# Side-chain requirements of a minibinder against RhaR

The target was the archaeal HTH-type transcriptional activator RhaR, possibly a single domain of it: MKIWRPKPEAWKQVTEALKGRYVSADEKATAVLVELTPNSSFPKHKHPHVTYGLIVRGSGRYIAENGEFQLGEGDMYYIGPNEEHWLFSGENGLMLFEVLIPWREDLQNRVLKPDVE

The starting design was a 64-residue minibinder: SIEEIMYRVMEELLAEIEDEGEREFARQIFASAIGLYKAGDVTVRNEEEARELLKDNFEFAKNI

Predicted structure:
Amino acid sequence: MKIWRPKPEAWKQVTEALKGRYVSADEKATAVLVELTPNSSFPKHKHPHVTYGLIVRGSGRYIAENGEFQLGEGDMYYIGPNEEHWLFSGENGLMLFEVLIPWREDLQNRVLKPDVE
Amino acid sequence: SIEEIMYRVMEELLAEIEDEGEREFARQIFASAIGLYKAGDVTVRNEEEARELLKDNFEFAKNI
Repeated sequence: MKIWRPKPEAWKQVTEALKGRYVSADEKATAVLVELTPNSSFPKHKHPHVTYGLIVRGSGRYIAENGEFQLGEGDMYYIGPNEEHWLFSGENGLMLFEVLIPWREDLQNRVLKPDVE
Repeated sequence: SIEEIMYRVMEELLAEIEDEGEREFARQIFASAIGLYKAGDVTVRNEEEARELLKDNFEFAKNI
């Protein structure tokens, strides 16, 4: 079992509104935790790996290929391979956890060392 | 200036991206990263650090 504990220095500021951190266990999947400031957005994009996500805190809106969806704490979602998606945070911001499959070898040098292993 | 270097490096990196949609996404991420520098949220001292910041932020952003 491996444990990653929350630490301020673990976060990367990606845009003014978005910060995140990578956690990867092995060659099967990459996990990421993302935080978006209130009333913000992250640009529309796509990627070849599929995504399983969970809204950890706050609320947001996803615009995907099949529609527009309001998501809140506890909601889970799936984003298909190369499916375009566009993310907006609500008034209380948004924290989400995602597992990306297959594993992203190109991100391994950004993965945090576990605190317990 | 460091700001001028960052805009030049941004255009160099954008030129390497063939897909129009990906290039437009990258442009938004690079512009945001330059904004972080201008706001004092990150330190950039030279061209190598500018290139590293822009590349790092784009690679991170591609997987969200």

The site comprised target strands bearing K12 to T15, L18, Y22, V32 and V34, loops bearing F42 to H49 and H85, and a charged edge around R104, D106 and R110. The binder met it with its second helix, third helix and C-terminal residue. All structures and binding effects described here are computational predictions, not measurements.

## 1. Position 29

Upon mutation of I to D at position 29, the complex was predicted to form far less readily. In the second helix, I29 had packed against target F42 and P43; with aspartate, no reliable pose emerged. Placing a carboxylate against these nonpolar rings probably cost hydration without compensation.

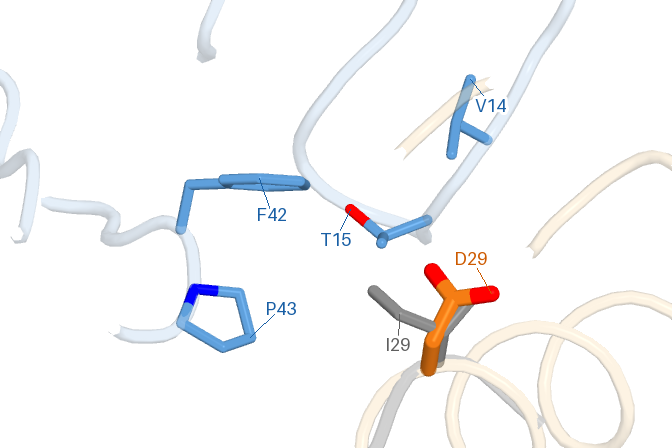
I to D at position 29, overlaid on the earlier pose near target F42 and P43, with the old side chain gray, the new one orange and target residues blue. The close-ups each come from a single predicted structure, whose polar contacts are dashed; the text follows the consensus of the predictions, so the two can differ.

## 2. Position 60

The mutation modeled here was F to M at position 60, and it appeared to impair binding severely. From the third helix, F60 had lain against target K12, V14, G20, R21, Y22 and V32. The methionine candidate could not be placed confidently, suggesting that a flexible chain was a poor substitute for a broad ring.

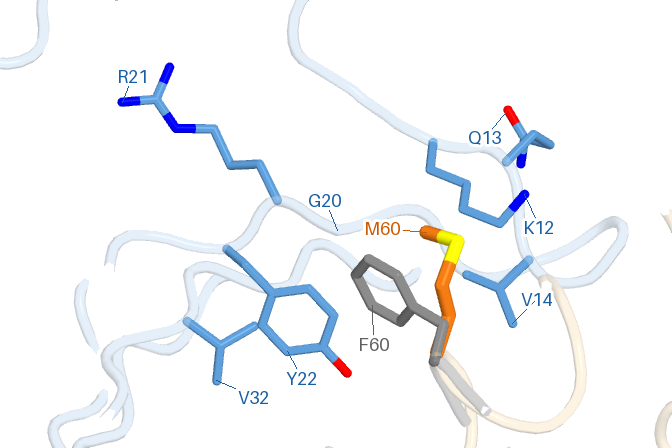
F to M at position 60, overlaid on the earlier pose near target K12, V14, Y22 and V32.

## 3. Position 29

With I to F at position 29, predicted binding was far weaker than for the current lead, still the starting design. No dependable pose replaced the packing of I29 on target F42 and P43. Hydrophobicity alone was apparently insufficient; the ring may have been too bulky.

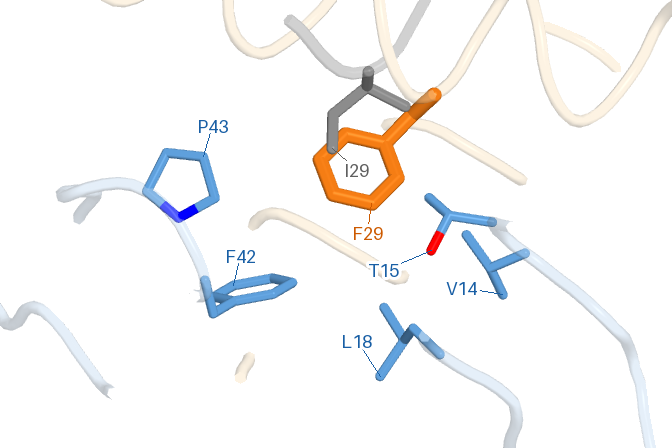
I to F at position 29, with target V14, F42 and P43.

## 4. Position 64

The candidate carrying I to S at position 64 was greatly impaired in predicted binding. The terminal I64 had contacted target L18, V34 and F42, while its backbone hydrogen-bonded to target H85. Small, polar serine left the pose uncertain, presumably because it could not fill this nonpolar recess.

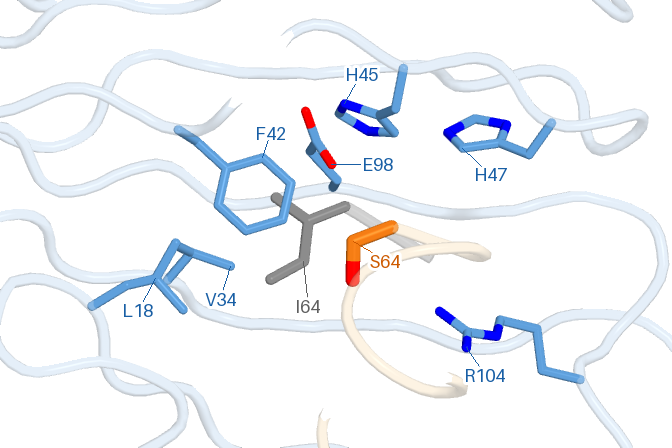
I to S at position 64, with target L18, V34 and F42.

## 5. Position 36

After mutation of L to M at position 36, the complex was predicted to form about as readily. Methionine, similar in size and also nonpolar, preserved the second helix's packing on target Q13, T15 and E16. Binder S32 gained a hydrogen bond to the target E16 backbone without evident benefit, and L36 was retained.

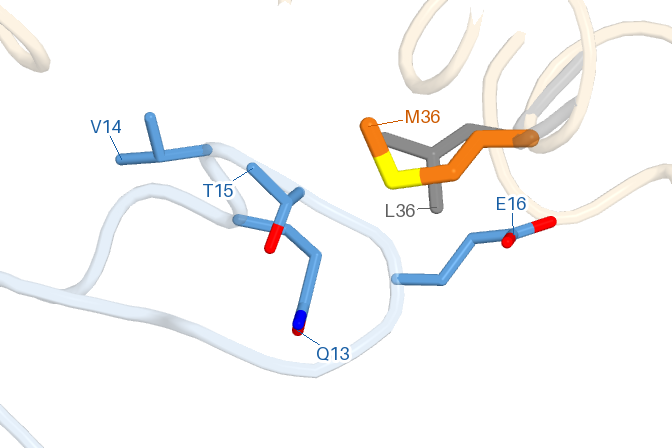
L to M at position 36, with target Q13, T15 and E16.

## 6. Position 25

When F to Y at position 25 was modeled, binding appeared to suffer badly. F25, in the second helix, had rested on target F42, P43 and H45, but the tyrosine candidate found no convincing pose. The added hydroxyl may have lacked room or a partner.

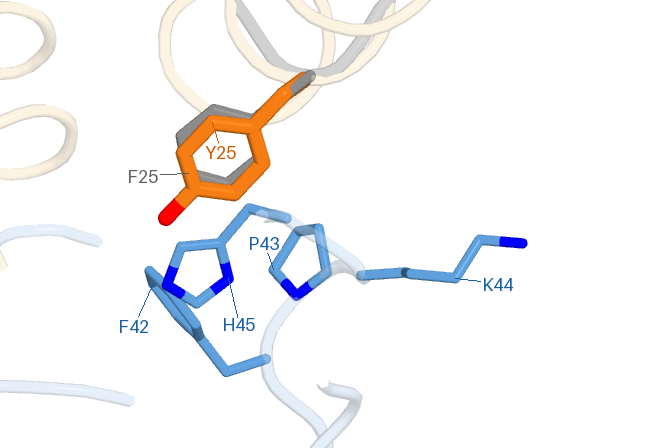
F to Y at position 25, overlaid on the earlier pose near target F42, P43 and H45.

## 7. Positions 39 and 60

With A to R at position 39 and F to R at position 60, computed binding was much weaker than for the current lead, and the pose was unresolved. A39, in the second helix, had made no lasting target contact. Replacing F60 with a charge near target K12 and V14 was therefore the likelier cause, although the mutations were not separated.

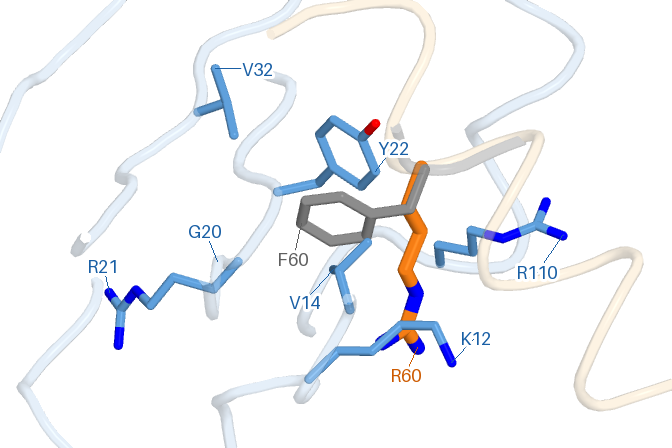
F to R at position 60, overlaid on the earlier pose near target K12, V14 and Y22.

## 8. Position 62

In predicted binding, the candidate with K to R at position 62 was improved, and it became the current lead. The third-helix lysine had sat near the like-charged target R104, whereas arginine formed a salt bridge with target D106. Its longer reach plausibly turned a repulsion into an attraction.

Elsewhere, binder E59 packed on target R110, and hydrogen bonds joined binder S32 to the target E16 backbone and the binder N63 backbone to target H49. Binder I64 lost contact with target L18.

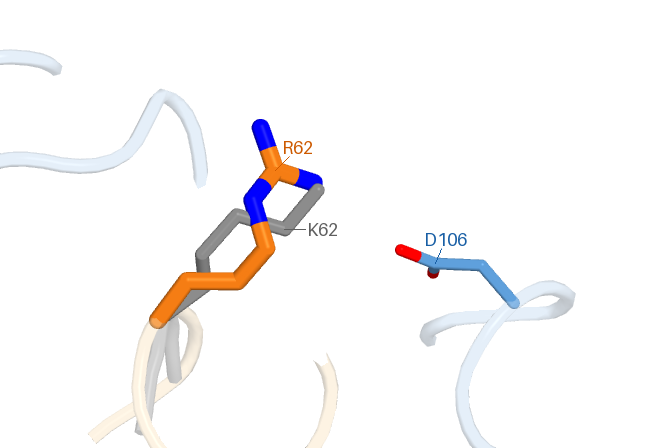
K to R at position 62, with target D106.

## 9. Positions 63 and 64

Upon mutation of N to G at position 63 and I to V at position 64, the complex was predicted to form less readily. N63 had packed on target H49 and L107, whereas glycine only grazed the surface. Valine touched target L18 and F42 but lost target V34 and a backbone hydrogen bond to target H47. Either truncation could have loosened the C-terminus, and neither was kept.

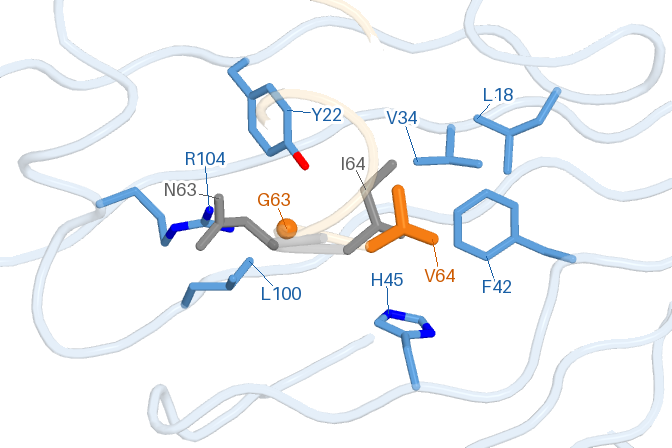
N to G at position 63 and I to V at position 64, with target L18, V34, F42 and R104.

## 10. Positions 38 and 59

Modeled together, K to R at position 38 and E to L at position 59 appeared to enhance binding, and both entered the current lead. Position 38, in the second helix, had no persistent target contact with either residue. In the third helix, E59 had lain near the like-charged target D106; leucine removed that charge and packed on target D106, L107 and R110. This was the more plausible source of the gain, though it was not isolated.

Binder F60 also reached target L107, and binder N57 hydrogen-bonded to the target Q13 backbone, while binder N63 exchanged target H49 for R104.

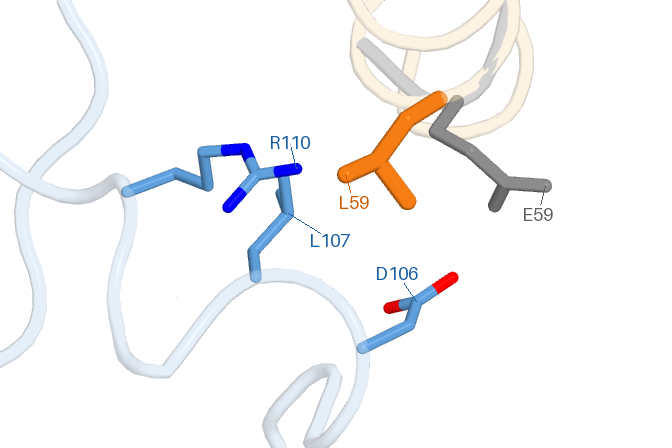
E to L at position 59, with target D106, L107 and R110.

## 11. Positions 25 and 32

With F to L at position 25 and S to A at position 32, predicted binding fell far below that of the current lead. Leucine kept target P43 and H45 but lost F42. Alanine still touched target T15 but lacked the hydroxyl that had bonded to the target E16 backbone. Binder I29 also lost target P43, and binder F60 lost target V14, suggesting wider loosening to which either mutation could have contributed.

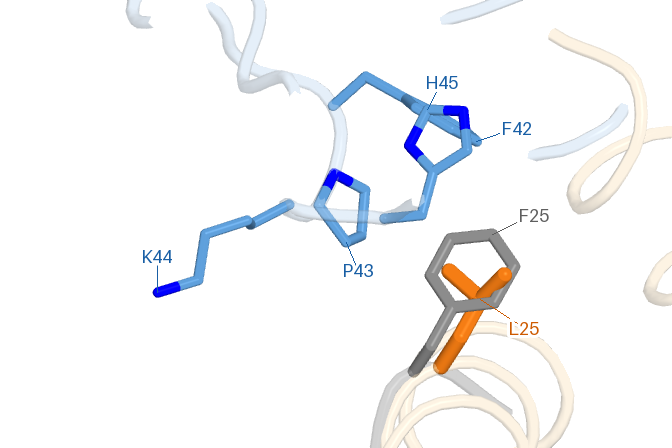
F to L at position 25, with target F42, P43 and H45.

## 12. Positions 32 and 61

The candidate combining S to N at position 32 and A to T at position 61 was strongly impaired in computed binding and had no trustworthy pose. S32 had sat against target T15 and E16, and A61, in the third helix, against target F42. Both replacements were larger, so crowding at either was possible.

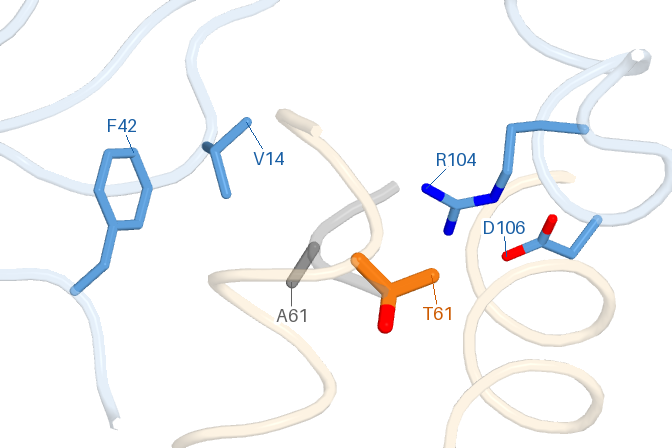
A to T at position 61, with target V14 and F42.

## 13. Positions 25 and 28

Following mutation of F to W at position 25 and Q to F at position 28, the complex was predicted to form much less readily. Tryptophan retained target F42, P43 and H45, and phenylalanine, like Q28, touched target P43. However, binder I29 lost target P43, and binder L59 lost target L107. The larger rings may have shifted the binder, though these contacts hardly explained so large a decline.

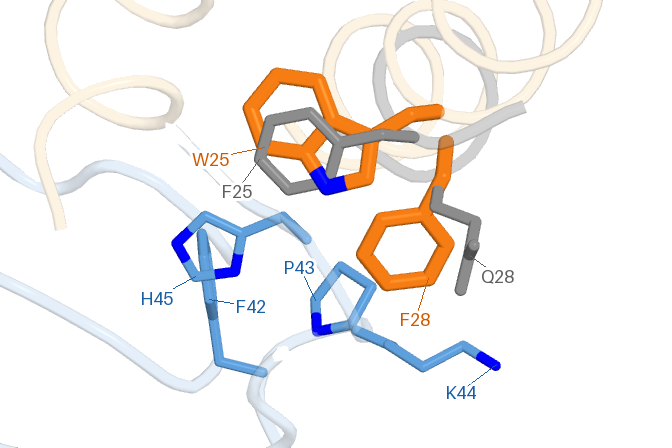
F to W at position 25 and Q to F at position 28, with target F42, P43 and H45.

## 14. Position 36

Here L to Y at position 36 was modeled, and it appeared to weaken binding greatly. Tyrosine kept the packing on target Q13, T15 and E16 and added hydrogen bonds to the backbone of the latter two. Binder N57, however, lost its bonds to the backbone of target Q13 and V14. Unlike methionine, the rigid ring apparently could not fit without disturbing that pairing.

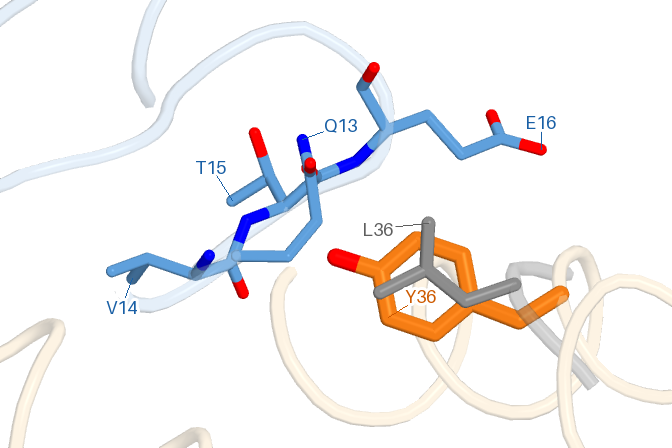
L to Y at position 36, with target Q13, T15 and E16.

## 15. Positions 29 and 57

With I to Y at position 29 and N to I at position 57, expected binding was far weaker than for the current lead, and no credible pose remained. Tyrosine again placed a ring where I29 had met target F42 and P43. Isoleucine removed the third-helix amide that had hydrogen-bonded to target K12 and the backbone of target Q13 and V14. Either might have sufficed.

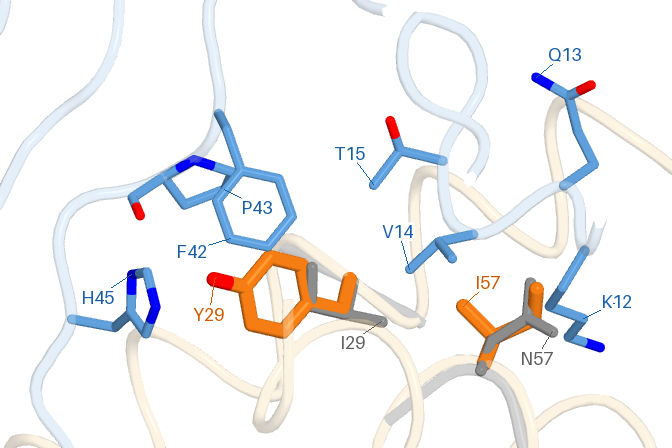
I to Y at position 29 and N to I at position 57, overlaid on the earlier pose near target K12, V14, F42 and P43.

## 16. Position 64

Predicted binding was improved in the candidate with I to L at position 64, which became the current lead. Leucine kept target L18 and F42 and additionally reached target Y22 and V32. Its backbone remained bonded to target H47 and H85, though no longer H45, and binder N63 regained target H49. Branching farther from the backbone probably filled the recess better.

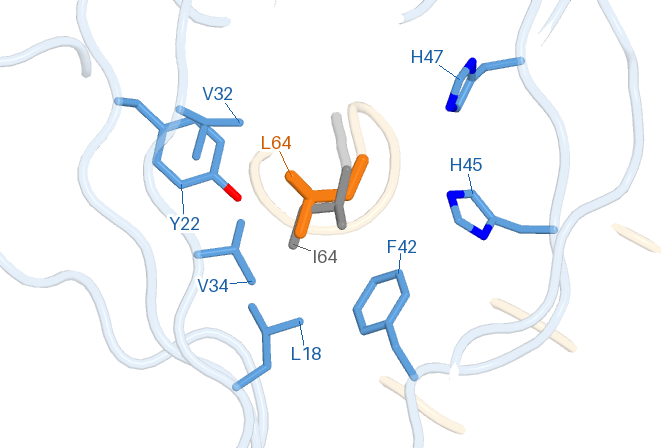
I to L at position 64, with target L18, Y22, V32 and F42.

## What the target favored

That candidate was the best overall, with a confidently modeled interface and predicted binding far better than at the start. It carried arginine at positions 38 and 62 and leucine at positions 59 and 64.

Final sequence: SIEEIMYRVMEELLAEIEDEGEREFARQIFASAIGLYRAGDVTVRNEEEARELLKDNFLFARNL

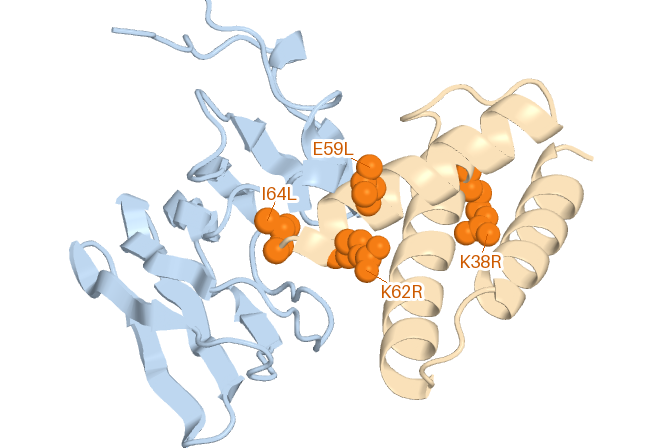
The final complex, with the target pale blue, the binder pale orange and side chains differing from the start as orange spheres.

The predictions favored closely fitted nonpolar side chains: binder F25 and I29 on target F42 and P43, F60 against target V14 and Y22, and L64 among target L18, Y22, V32 and F42. Binder position 36 accepted leucine or methionine. Near target D106, the models preferred arginine at position 62, although its salt bridge did not persist in the final complex, and probably leucine over glutamate at position 59.

Binder S32, N57 and N63 supplied hydrogen bonds, and A61 a small contact with target F42; all appeared worth retaining, though they were mutated only in pairs. The predictions disfavored a charge or ring at position 29, any tested replacement of F25 or F60, tyrosine at position 36, and smaller residues at the C-terminus.